Replacement trials on a minibinder against a bacterial toxin

Target, a bacterial toxin: MKTVLFAPEALNDLDDIWLHIAQDSLFRTDRFIDELRGLCEEKLVLFPKMGGARGYLAEGVLAFPHGSYLIYYRVRQAAVEIIRVMHGSVDVENALP
Starting design, a 75-residue minibinder: MPAQVLRNIVGNVDDFLKQDHPLDDYQMMKRIVKKLVKLIDASPDRNDPEYKRLRAKFLKQIEELEAEVEKLKAQ

Predicted complex (target, then binder):
Amino acid sequence: MKTVLFAPEALNDLDDIWLHIAQDSLFRTDRFIDELRGLCEEKLVLFPKMGGARGYLAEGVLAFPHGSYLIYYRVRQAAVEIIRVMHGSVDVENALP
Amino acid sequence: MPAQVLRNIVGNVDDFLKQDHPLDDYQMMKRIVKKLVKLIDASPDRNDPEYKRLRAKFLKQIEELEAEVEKLKAQ
């Protein structure tokens, strides 16, 4: 069973999303982030290849939607590495390392 | 993190404090505002005067939330 590892940039993305939602609904923002983490820890760990390939962004990158956001990740030998989490309207081509 | 986002949240917490809530809502809001302070402290902008001012406002709001929690626990 693989573990989930959040890159530092992905953790910052989660904090930014938390803050963005908190402007309008302080109580719902925690729930949304918990749902997103649960998706990563349950579904992406169990079915790591279910995301759509985004090899044009970087080698081995997959993307999986959650609400209006896309979870960008890579499957490693021992882990699913969450690279970024970005709103679907964001041009991620300029945001990935 | 943008200061405008933090300013908006300060206002939302002020609005929350103008109304009565159940104990659990005050405790949840306190946890949320404490997270905001931690996010500021981890930010490269933490020493910027505007961020210091926003942090101080959040700390004052935490004190107010704690007072409401203690008031309701005494009932």
């Amino acid at each position: 069973m693989k573990t989930v590892l959040f890159a530092p940039e992905a953790l910052n993305d989660l904090d930014d999303i938390w803050l963005h939602i908190a402007q309008d609904s302080l109580f719902r923002t925690d729930r949304f982030i918990d749902e997103l983490r649960g998706l990563c820890e349950e579904k992406l760990v169990l079915f790591p290849k279910m995301g759509g390939a985004r090899g044009y962004l970087a080698e081995g990158v997959l993307a999986f939607p959650h609400g209006s956001y896309l979870i960008y990740y890579r499957v490693r030998q021992a882990a699913v590495e969450i690279i970024r989490v970005m709103h679907g309207s964001v041009d991620v081509e300029n945001a990935l390392p | 993190m943008p200061a405008q986002v933090l300013r908006n949240i300060v206002g939302n917490v002020d609005d929350f404090l103008k109304q009565d809530h159940p104990l659990d809502d005050y405790q949840m809001m306190k946890r949320i505002v404490k997270k905001l302070v931690k996010l500021i402290d981890a930010s490269p902008d933490r020493n910027d005067p505007e961020y210091k001012r926003l942090r101080a406002k959040f700390l004052k709001q935490i004190e107010e939330l704690e007072a409401e929690v203690e008031k309701l626990k005494a009932q």

The site lay mostly on helices of the target, which supplied Asp15, Trp18, Leu19, His20, Ala22, Gln23 and Asp30, while Leu26 and Phe27 sat in loops. It was a largely greasy surface, with Trp18, Leu19, Leu26 and Phe27 as its bulkiest nonpolar groups, and with acidic Asp15 and Asp30 as its charged ones. Every structure and every outcome described here was computed; none was measured in a laboratory. Each trial was made on the working design, meaning the best design found up to that point.

Trial 1 made two replacements on helix 2 of the binder, Asp25 to Val and Lys35 to Leu. The pair ranked lower than the starting design, which stayed the working design. Neither the starting design nor the variant could be placed reliably on the target, so there were no trustworthy contacts to compare. Both replacements exchanged a charged side chain for a greasy one, but the models did not show why that was computed to be unfavorable.

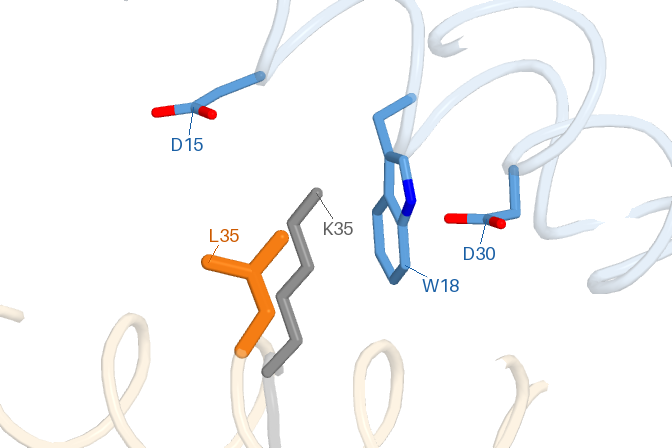
Close-up of Lys35 to Leu, with the old side chain in gray, the new one in orange and the target's Asp15, Trp18 and Asp30 in blue. Each close-up shows one of several predicted models, with close polar atoms joined by dashes; only those that persist from model to model count as bonds in the text.

Trial 2 combined Val5 to Ile on helix 1 with Met29 to Val on helix 2. The variant ranked far higher and became the working design. The binder now had a dependable modelled position, with Ile5 against the target's Leu19 and Gln23, and Val29 against its Leu26 and Phe27. Compact nonpolar side chains probably suited these neighbors, although the trial could not say which replacement mattered more.

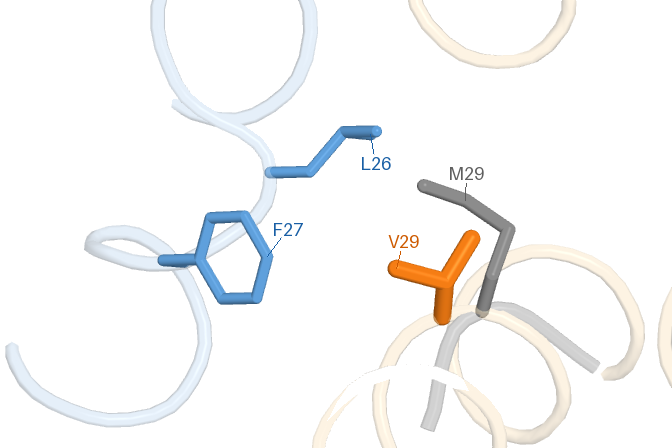
Close-up of Met29 to Val beside the target's Leu26 and Phe27.

Trial 3 took Ile5 back to Val and changed Leu39, on helix 2, to Ile. The modelled interaction got weaker, and both replacements were dropped. Val5 still touched the target's Leu19 and Gln23, but Ile39 kept only Trp18 where Leu39 had also met Asp15. Elsewhere, the binder's Asn8 gained contact with Gln23, and the side chain of its Asn12 gained a hydrogen bond to the backbone of Ala22. Those gains evidently did not compensate, perhaps because the lost contact at position 39 counted for more.

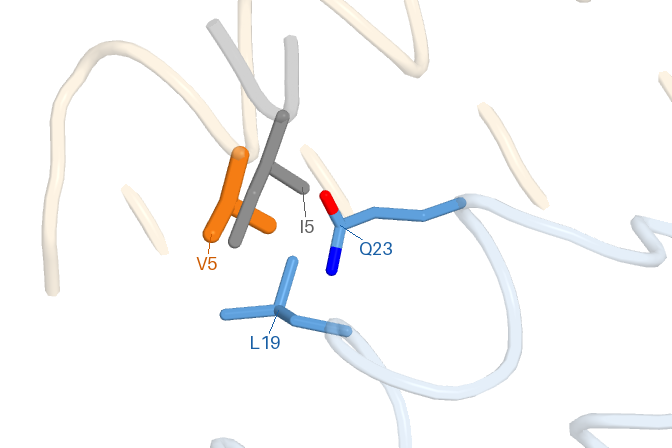
Close-up of Ile5 to Val beside the target's Leu19 and Gln23.

Trial 4 shortened two helix 1 side chains, Leu6 to Val and Ile9 to Val. Predicted affinity was essentially unchanged, and the working design was kept. Leu6 had made only slight contact with the target's Leu19, and Val6 made none that lasted. Val9 held on to Ala22 and Gln23 just as Ile9 had. The binder's Asn12 gained a side-chain hydrogen bond to the backbone of Ala22, while Val29 lost its contact with Phe27. The likeliest reading is that valine was still greasy enough for position 9.

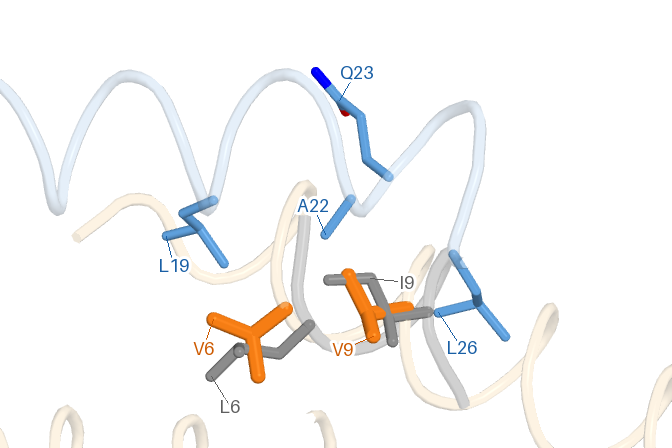
Close-up of Ile9 to Val and Leu6 to Val, with the target's Leu19, Ala22, Gln23 and Leu26.

Trial 5 placed Arg31 to Glu and Ile32 to Tyr side by side on helix 2. The pair ranked far lower and was discarded. Arg31 had formed a salt bridge with the target's Asp30, and Ile32 had rested against Trp18 and Leu26. With both replaced, the model no longer found a reliable placement. Glu31 would have set one negative charge near another, which may have contributed, but the bulkier Tyr32 could equally have been at fault.

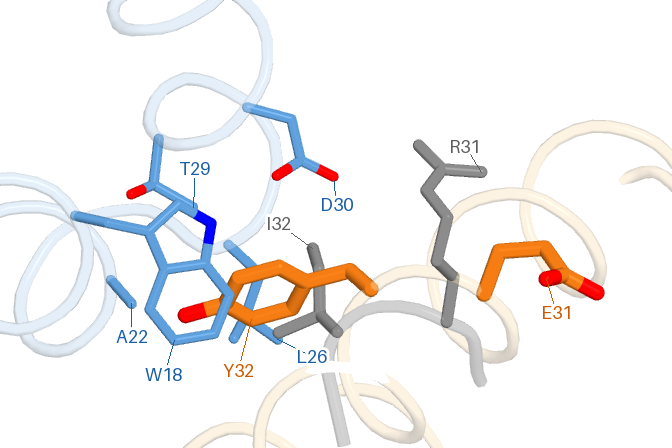
Close-up of Ile32 to Tyr and Arg31 to Glu, laid onto the earlier design's pose, with the target's Trp18, Ala22, Leu26, Thr29 and Asp30.

Trial 6 paired Leu6 to Phe on helix 1 with Arg31 to Ile on helix 2. The result was computed to be unfavorable, and neither replacement was carried forward. Phe6 made firmer contact with the target's Leu19 than Leu6 had, and the binder's Leu39 also reached Leu19. Ile31, however, had no lasting contact, so the salt bridge to Asp30 was gone. Losing that charge pairing may have outweighed the added greasy contact.

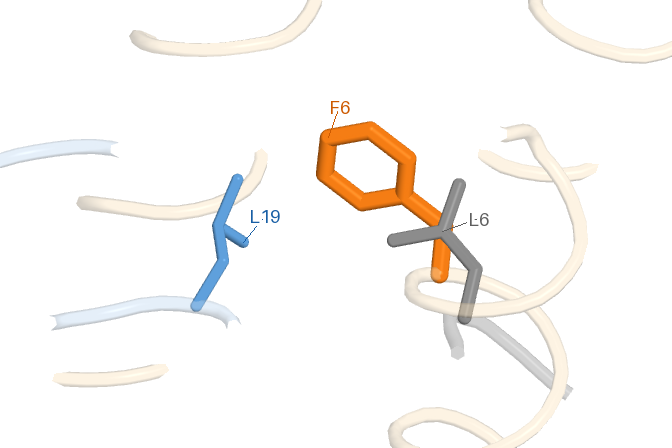
Close-up of Leu6 to Phe beside the target's Leu19.

Trial 7 changed Asn12 to Ala on helix 1 and Met28 to Gln on helix 2. The modelled interaction got stronger, and the variant became the working design. Asn12 had touched the target's Leu26 while its side chain hydrogen-bonded to the backbone of Gln23; Ala12 kept the first contact and gave up the second. Gln28 stayed against Phe27, as Met28 had. A small nonpolar side chain may simply have suited Leu26 better, though the gain belonged to the pair.

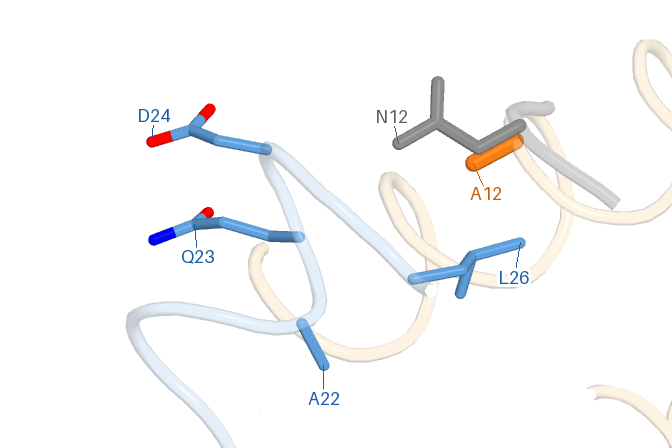
Close-up of Asn12 to Ala, with the target's Ala22, Gln23, Asp24 and Leu26.

Trial 8 tried Ile9 to Val on helix 1 together with Ile32 to Phe on helix 2. Predicted affinity decreased sharply, and the working design stood. Ile9 had covered the target's Ala22 and Gln23, and Ile32 had covered Trp18 and Leu26; the variant had no dependable placement at all. Since Val9 had cost little in trial 4, suspicion fell on Phe32, whose larger ring may not have fitted where isoleucine did.

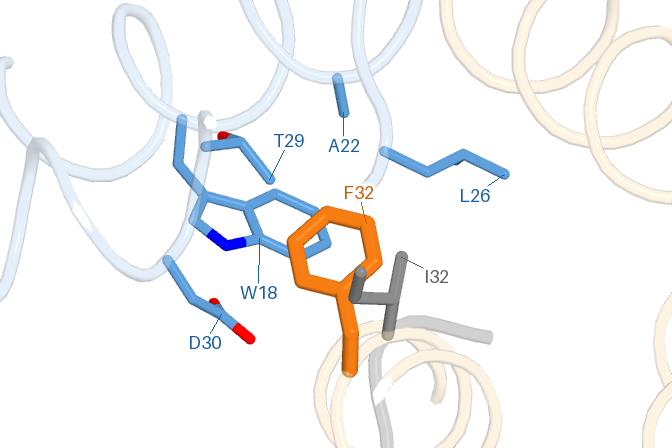
Close-up of Ile32 to Phe, laid onto the earlier design's pose, with the target's Trp18, Ala22, Leu26, Thr29 and Asp30.

Trial 9 cut back two helix 1 side chains, Ile9 to Ala and Val13 to Ala. The variant ranked far lower and was set aside. Ile9 had lain against the target's Ala22 and Gln23, and Val13 against Leu26, but with both trimmed the model lost its hold on the binder's position. The likely cause was lost greasy bulk, shared between the two sites in a proportion the trial could not reveal.

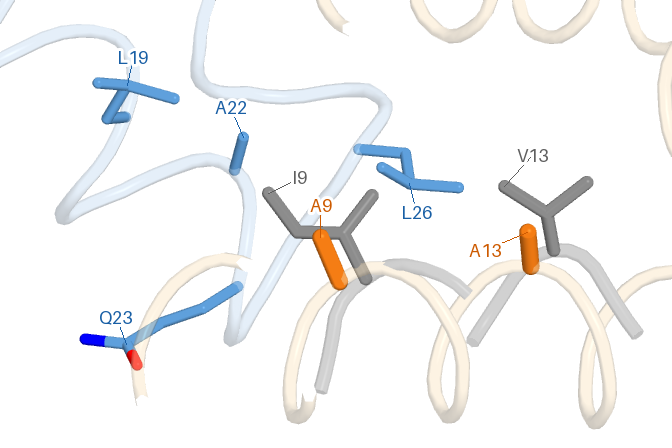
Close-up of Ile9 to Ala and Val13 to Ala, with the target's Leu19, Ala22, Gln23 and Leu26.

Trial 10 put Asp25 to Met and Leu39 to Asn into helix 2. The modelled interaction got much weaker, and the pair was rejected. Asp25 had touched the target's Phe27, and Leu39 had covered Asp15, Trp18 and Leu19; no reliable placement survived. Polar Asn39 was probably a poor partner for Trp18 and Leu19, but a contribution from Met25 could not be excluded.

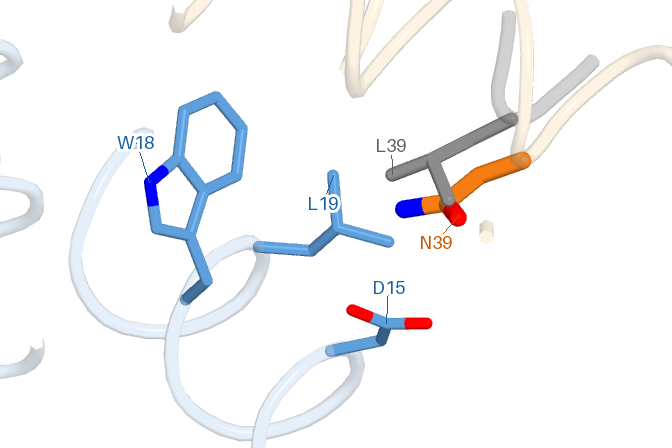
Close-up of Leu39 to Asn beside the target's Asp15, Trp18 and Leu19.

Trial 11 changed two neighbors on helix 2, Gln28 to Leu and Val29 to Met. The pair was computed to be strongly unfavorable, and the working design was retained. Oddly, Leu28 still met the target's Phe27, and Met29 still met Leu26 and Phe27. The binder even gained a salt bridge from Arg31 to Asp30 and a contact from Ile32 to Phe27. It lost the hydrogen bond from Asn8 to Gln23 and the contact of Val13 with Leu26. These changes did not fully account for so large a drop.

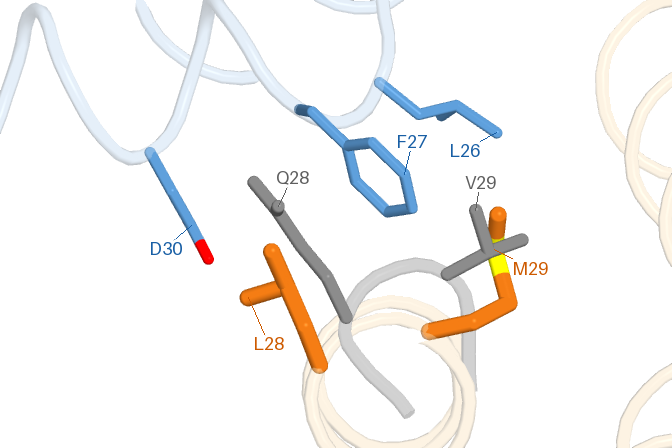
Close-up of Val29 to Met and Gln28 to Leu, with the target's Leu26, Phe27 and Asp30.

Trial 12 joined Ile32 to Ser on helix 2 with Tyr51 to Phe on helix 3. The variant ranked far lower and went no further. Ile32 had rested on the target's Trp18 and Leu26, whereas Tyr51 had no lasting contact with the target. The binder again lost its dependable placement. Ser32, small and polar, was the likelier culprit beside those two greasy residues, although the pair was never separated.

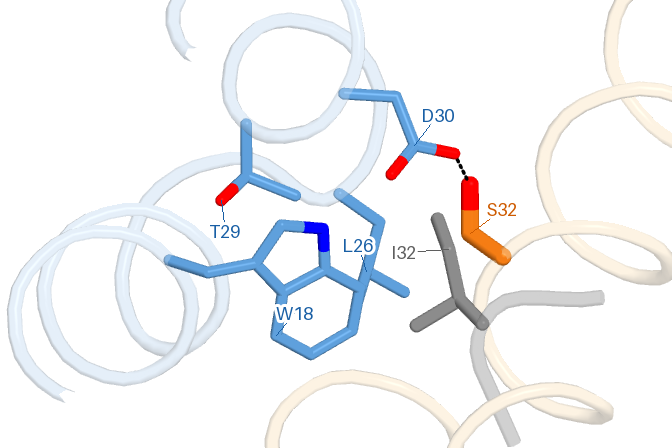
Close-up of Ile32 to Ser, with the target's Trp18, Leu26, Thr29 and Asp30.

Trial 13 replaced Asp25 with Glu and Gln28 with Arg, both on helix 2. Predicted affinity decreased by a large margin, and neither replacement was kept. Asp25 and Gln28 had both touched the target's Phe27, and the variant offered no reliable contacts to set against theirs. Simple charge attraction would have favored Arg28 near Asp30, so the outcome remained unexplained.

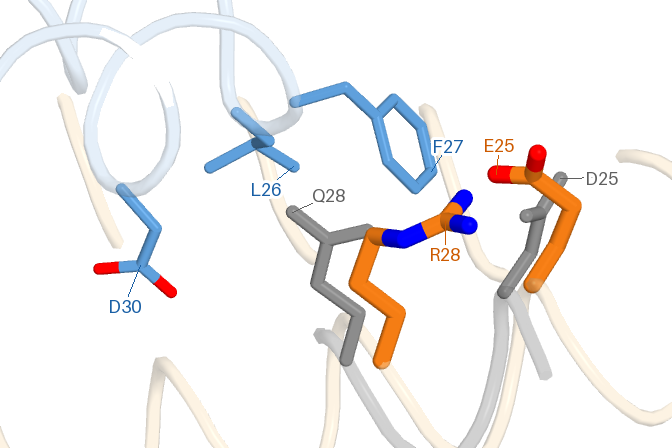
Close-up of Gln28 to Arg and Asp25 to Glu, laid onto the earlier design's pose, with the target's Leu26, Phe27 and Asp30.

Trial 14 made the replacements Asn8 to Arg on helix 1 and Asp25 to Asn on helix 2. The variant ranked about level with the working design, which was therefore left as it was. Arg8 preserved the hydrogen bond to the target's Gln23 and added further contact with the same residue. Asn25 stayed against Phe27 as Asp25 had. The negative charge at position 25 was apparently not essential, since a neutral side chain of similar size served about as well.

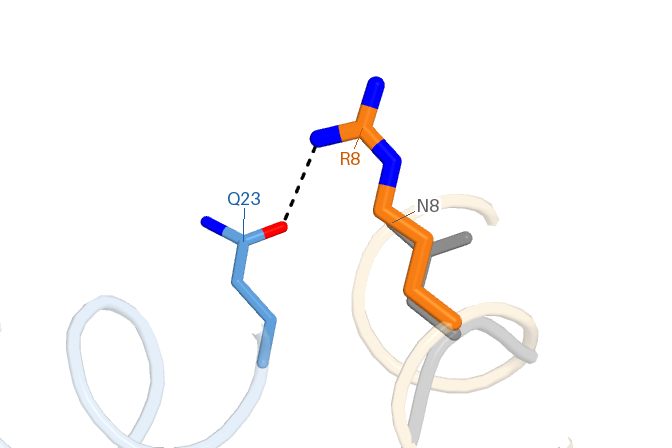
Close-up of Asn8 to Arg beside the target's Gln23.

Trial 15 altered adjacent helix 1 residues, Asn8 to His and Ile9 to Thr. The modelled interaction got far weaker, and both were abandoned. Asn8 had hydrogen-bonded to the target's Gln23, and Ile9 had covered Ala22 and Gln23, but the variant could not be placed with any assurance. Thr9 is smaller and more polar than isoleucine, which may have hurt; the share due to His8 was unknown.

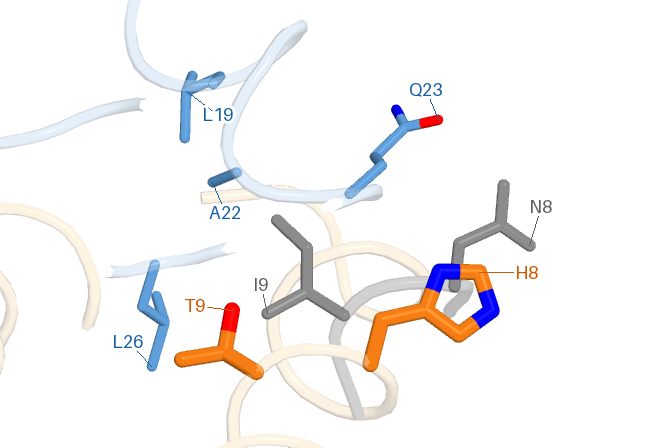
Close-up of Ile9 to Thr and Asn8 to His, with the target's Leu19, Ala22, Gln23 and Leu26.

Trial 16 combined Pro2 to Ser, in the binder's leading loop, with Leu36 to Val on helix 2. The variant ranked higher and became the working design. Position 2 had no lasting contact with the target before or after, and Val36 stayed against Trp18 just as Leu36 had. The contacts therefore did not explain the improvement, which could be assigned only to the pair.

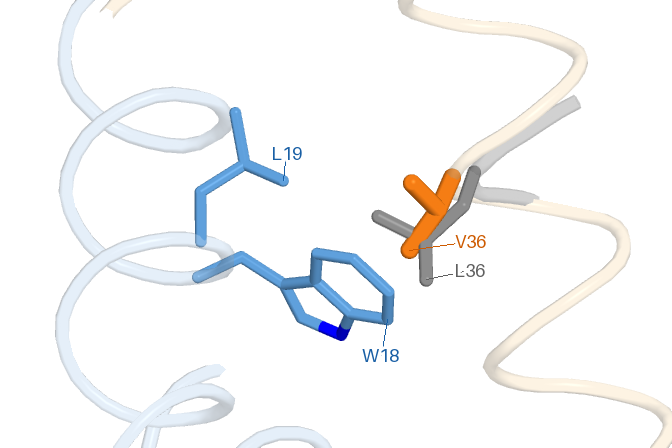
Close-up of Leu36 to Val, with the target's Trp18 and Leu19.

Trial 17 introduced Ala12 to Tyr on helix 1 and Asp25 to Glu on helix 2. The pair ranked lower, and the working design was unchanged. Tyr12 touched the target's Asp24 and Ser25 as well as Leu26, the one residue Ala12 had met, and Glu25 kept Phe27. The binder's Val13, however, lost its contact with Leu26. The much larger Tyr12 may have crowded it out, so the wider reach brought no predicted benefit.

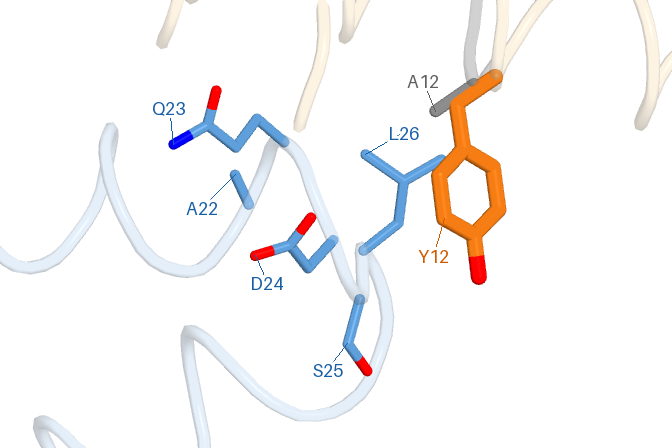
Close-up of Ala12 to Tyr, with the target's Ala22, Gln23, Asp24, Ser25 and Leu26.

Trial 18 substituted Ile5 to Trp on helix 1 and Val36 to His on helix 2. The result was computed to be highly unfavorable, and the pair was dropped. Ile5 had sat against the target's Leu19 and Gln23, and Val36 against Trp18; the variant had no trustworthy placement. Trp5 was perhaps too bulky, and His36 perhaps too polar, but the trial could not divide the loss between them.

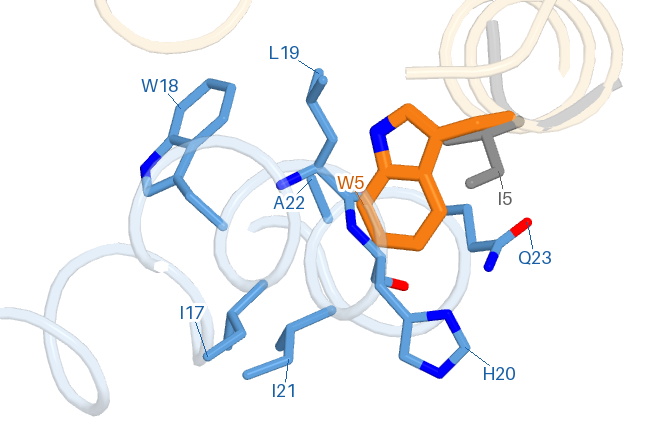
Close-up of Ile5 to Trp, laid onto the earlier design's pose, with the target's Ile17, Trp18, Leu19, His20, Ile21, Ala22 and Gln23.

Trial 19 exchanged Lys35 for Arg and Leu39 for His, both on helix 2. The variant ranked far lower, leaving the working design in place. Arg35 kept the target's Trp18 and added a salt bridge with Asp30. His39 retained Asp15 and Leu19 but lost the contact with Trp18 that Leu39 had made. The more polar His39 was probably a poorer match for this greasy patch, and the new salt bridge did not make up the difference.

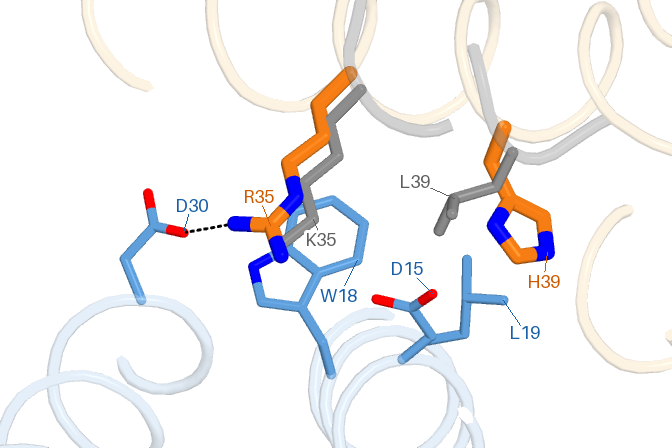
Close-up of Leu39 to His and Lys35 to Arg, with the target's Asp15, Trp18, Leu19 and Asp30.

The best design overall was the one from trial 16. It differed from the start by Ser2, Ile5, Ala12, Gln28, Val29 and Val36, ranked far higher than the start, and had a dependable modelled interface.

Final design: MSAQILRNIVGAVDDFLKQDHPLDDYQQVKRIVKKVVKLIDASPDRNDPEYKRLRAKFLKQIEELEAEVEKLKAQ

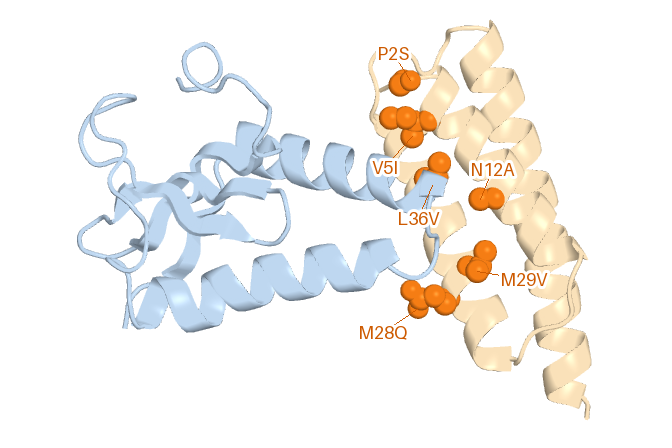
The whole final complex, with the target in pale blue, the binder in pale orange and the side chains that differ from the start as orange spheres.

The predictions favored a binder that laid two helices of mostly compact, greasy side chains across this target. On helix 1, Ile5 covered the target's Leu19 and Gln23, Ile9 covered Ala22 and Gln23, Ala12 and Val13 met Leu26, and Phe16 met Phe27. On helix 2, Val29 met Leu26 and Phe27, Ile32 met Trp18 and Leu26, Lys35 and Val36 met Trp18, and Leu39 spanned Asp15, Trp18 and Leu19.

Size mattered as well as greasiness. Position 32 favored isoleucine: Tyr, Phe and Ser each appeared in a pair that ranked far lower. Position 39 favored leucine, with Ile, Asn and His all in losing pairs. Position 9 accepted valine in one near-neutral trial, but Ala and Thr came with large losses. Position 12 favored something small, and position 5 a medium-sized nonpolar side chain rather than Trp. Position 36 accepted Leu or Val, while His came with a large loss.

Polar side chains had a place at the edges. Asn8 hydrogen-bonded to Gln23, and Arg8 did about as well. Gln28 touched Phe27 and hydrogen-bonded to Asp30. At position 25, Asp or Asn was favored, whereas Val, Met and Glu all appeared in losing pairs. A salt bridge to Asp30 was no guarantee: variants that gained one through Arg31 or Arg35 still ranked far lower. Most of these lessons came from paired replacements, so the blame at any single position remains provisional. For further designs, the predictions favor keeping the greasy core intact, avoiding bulky rings at positions 5 and 32 and polar groups at 32 and 39, and not counting extra contacts as gains in themselves.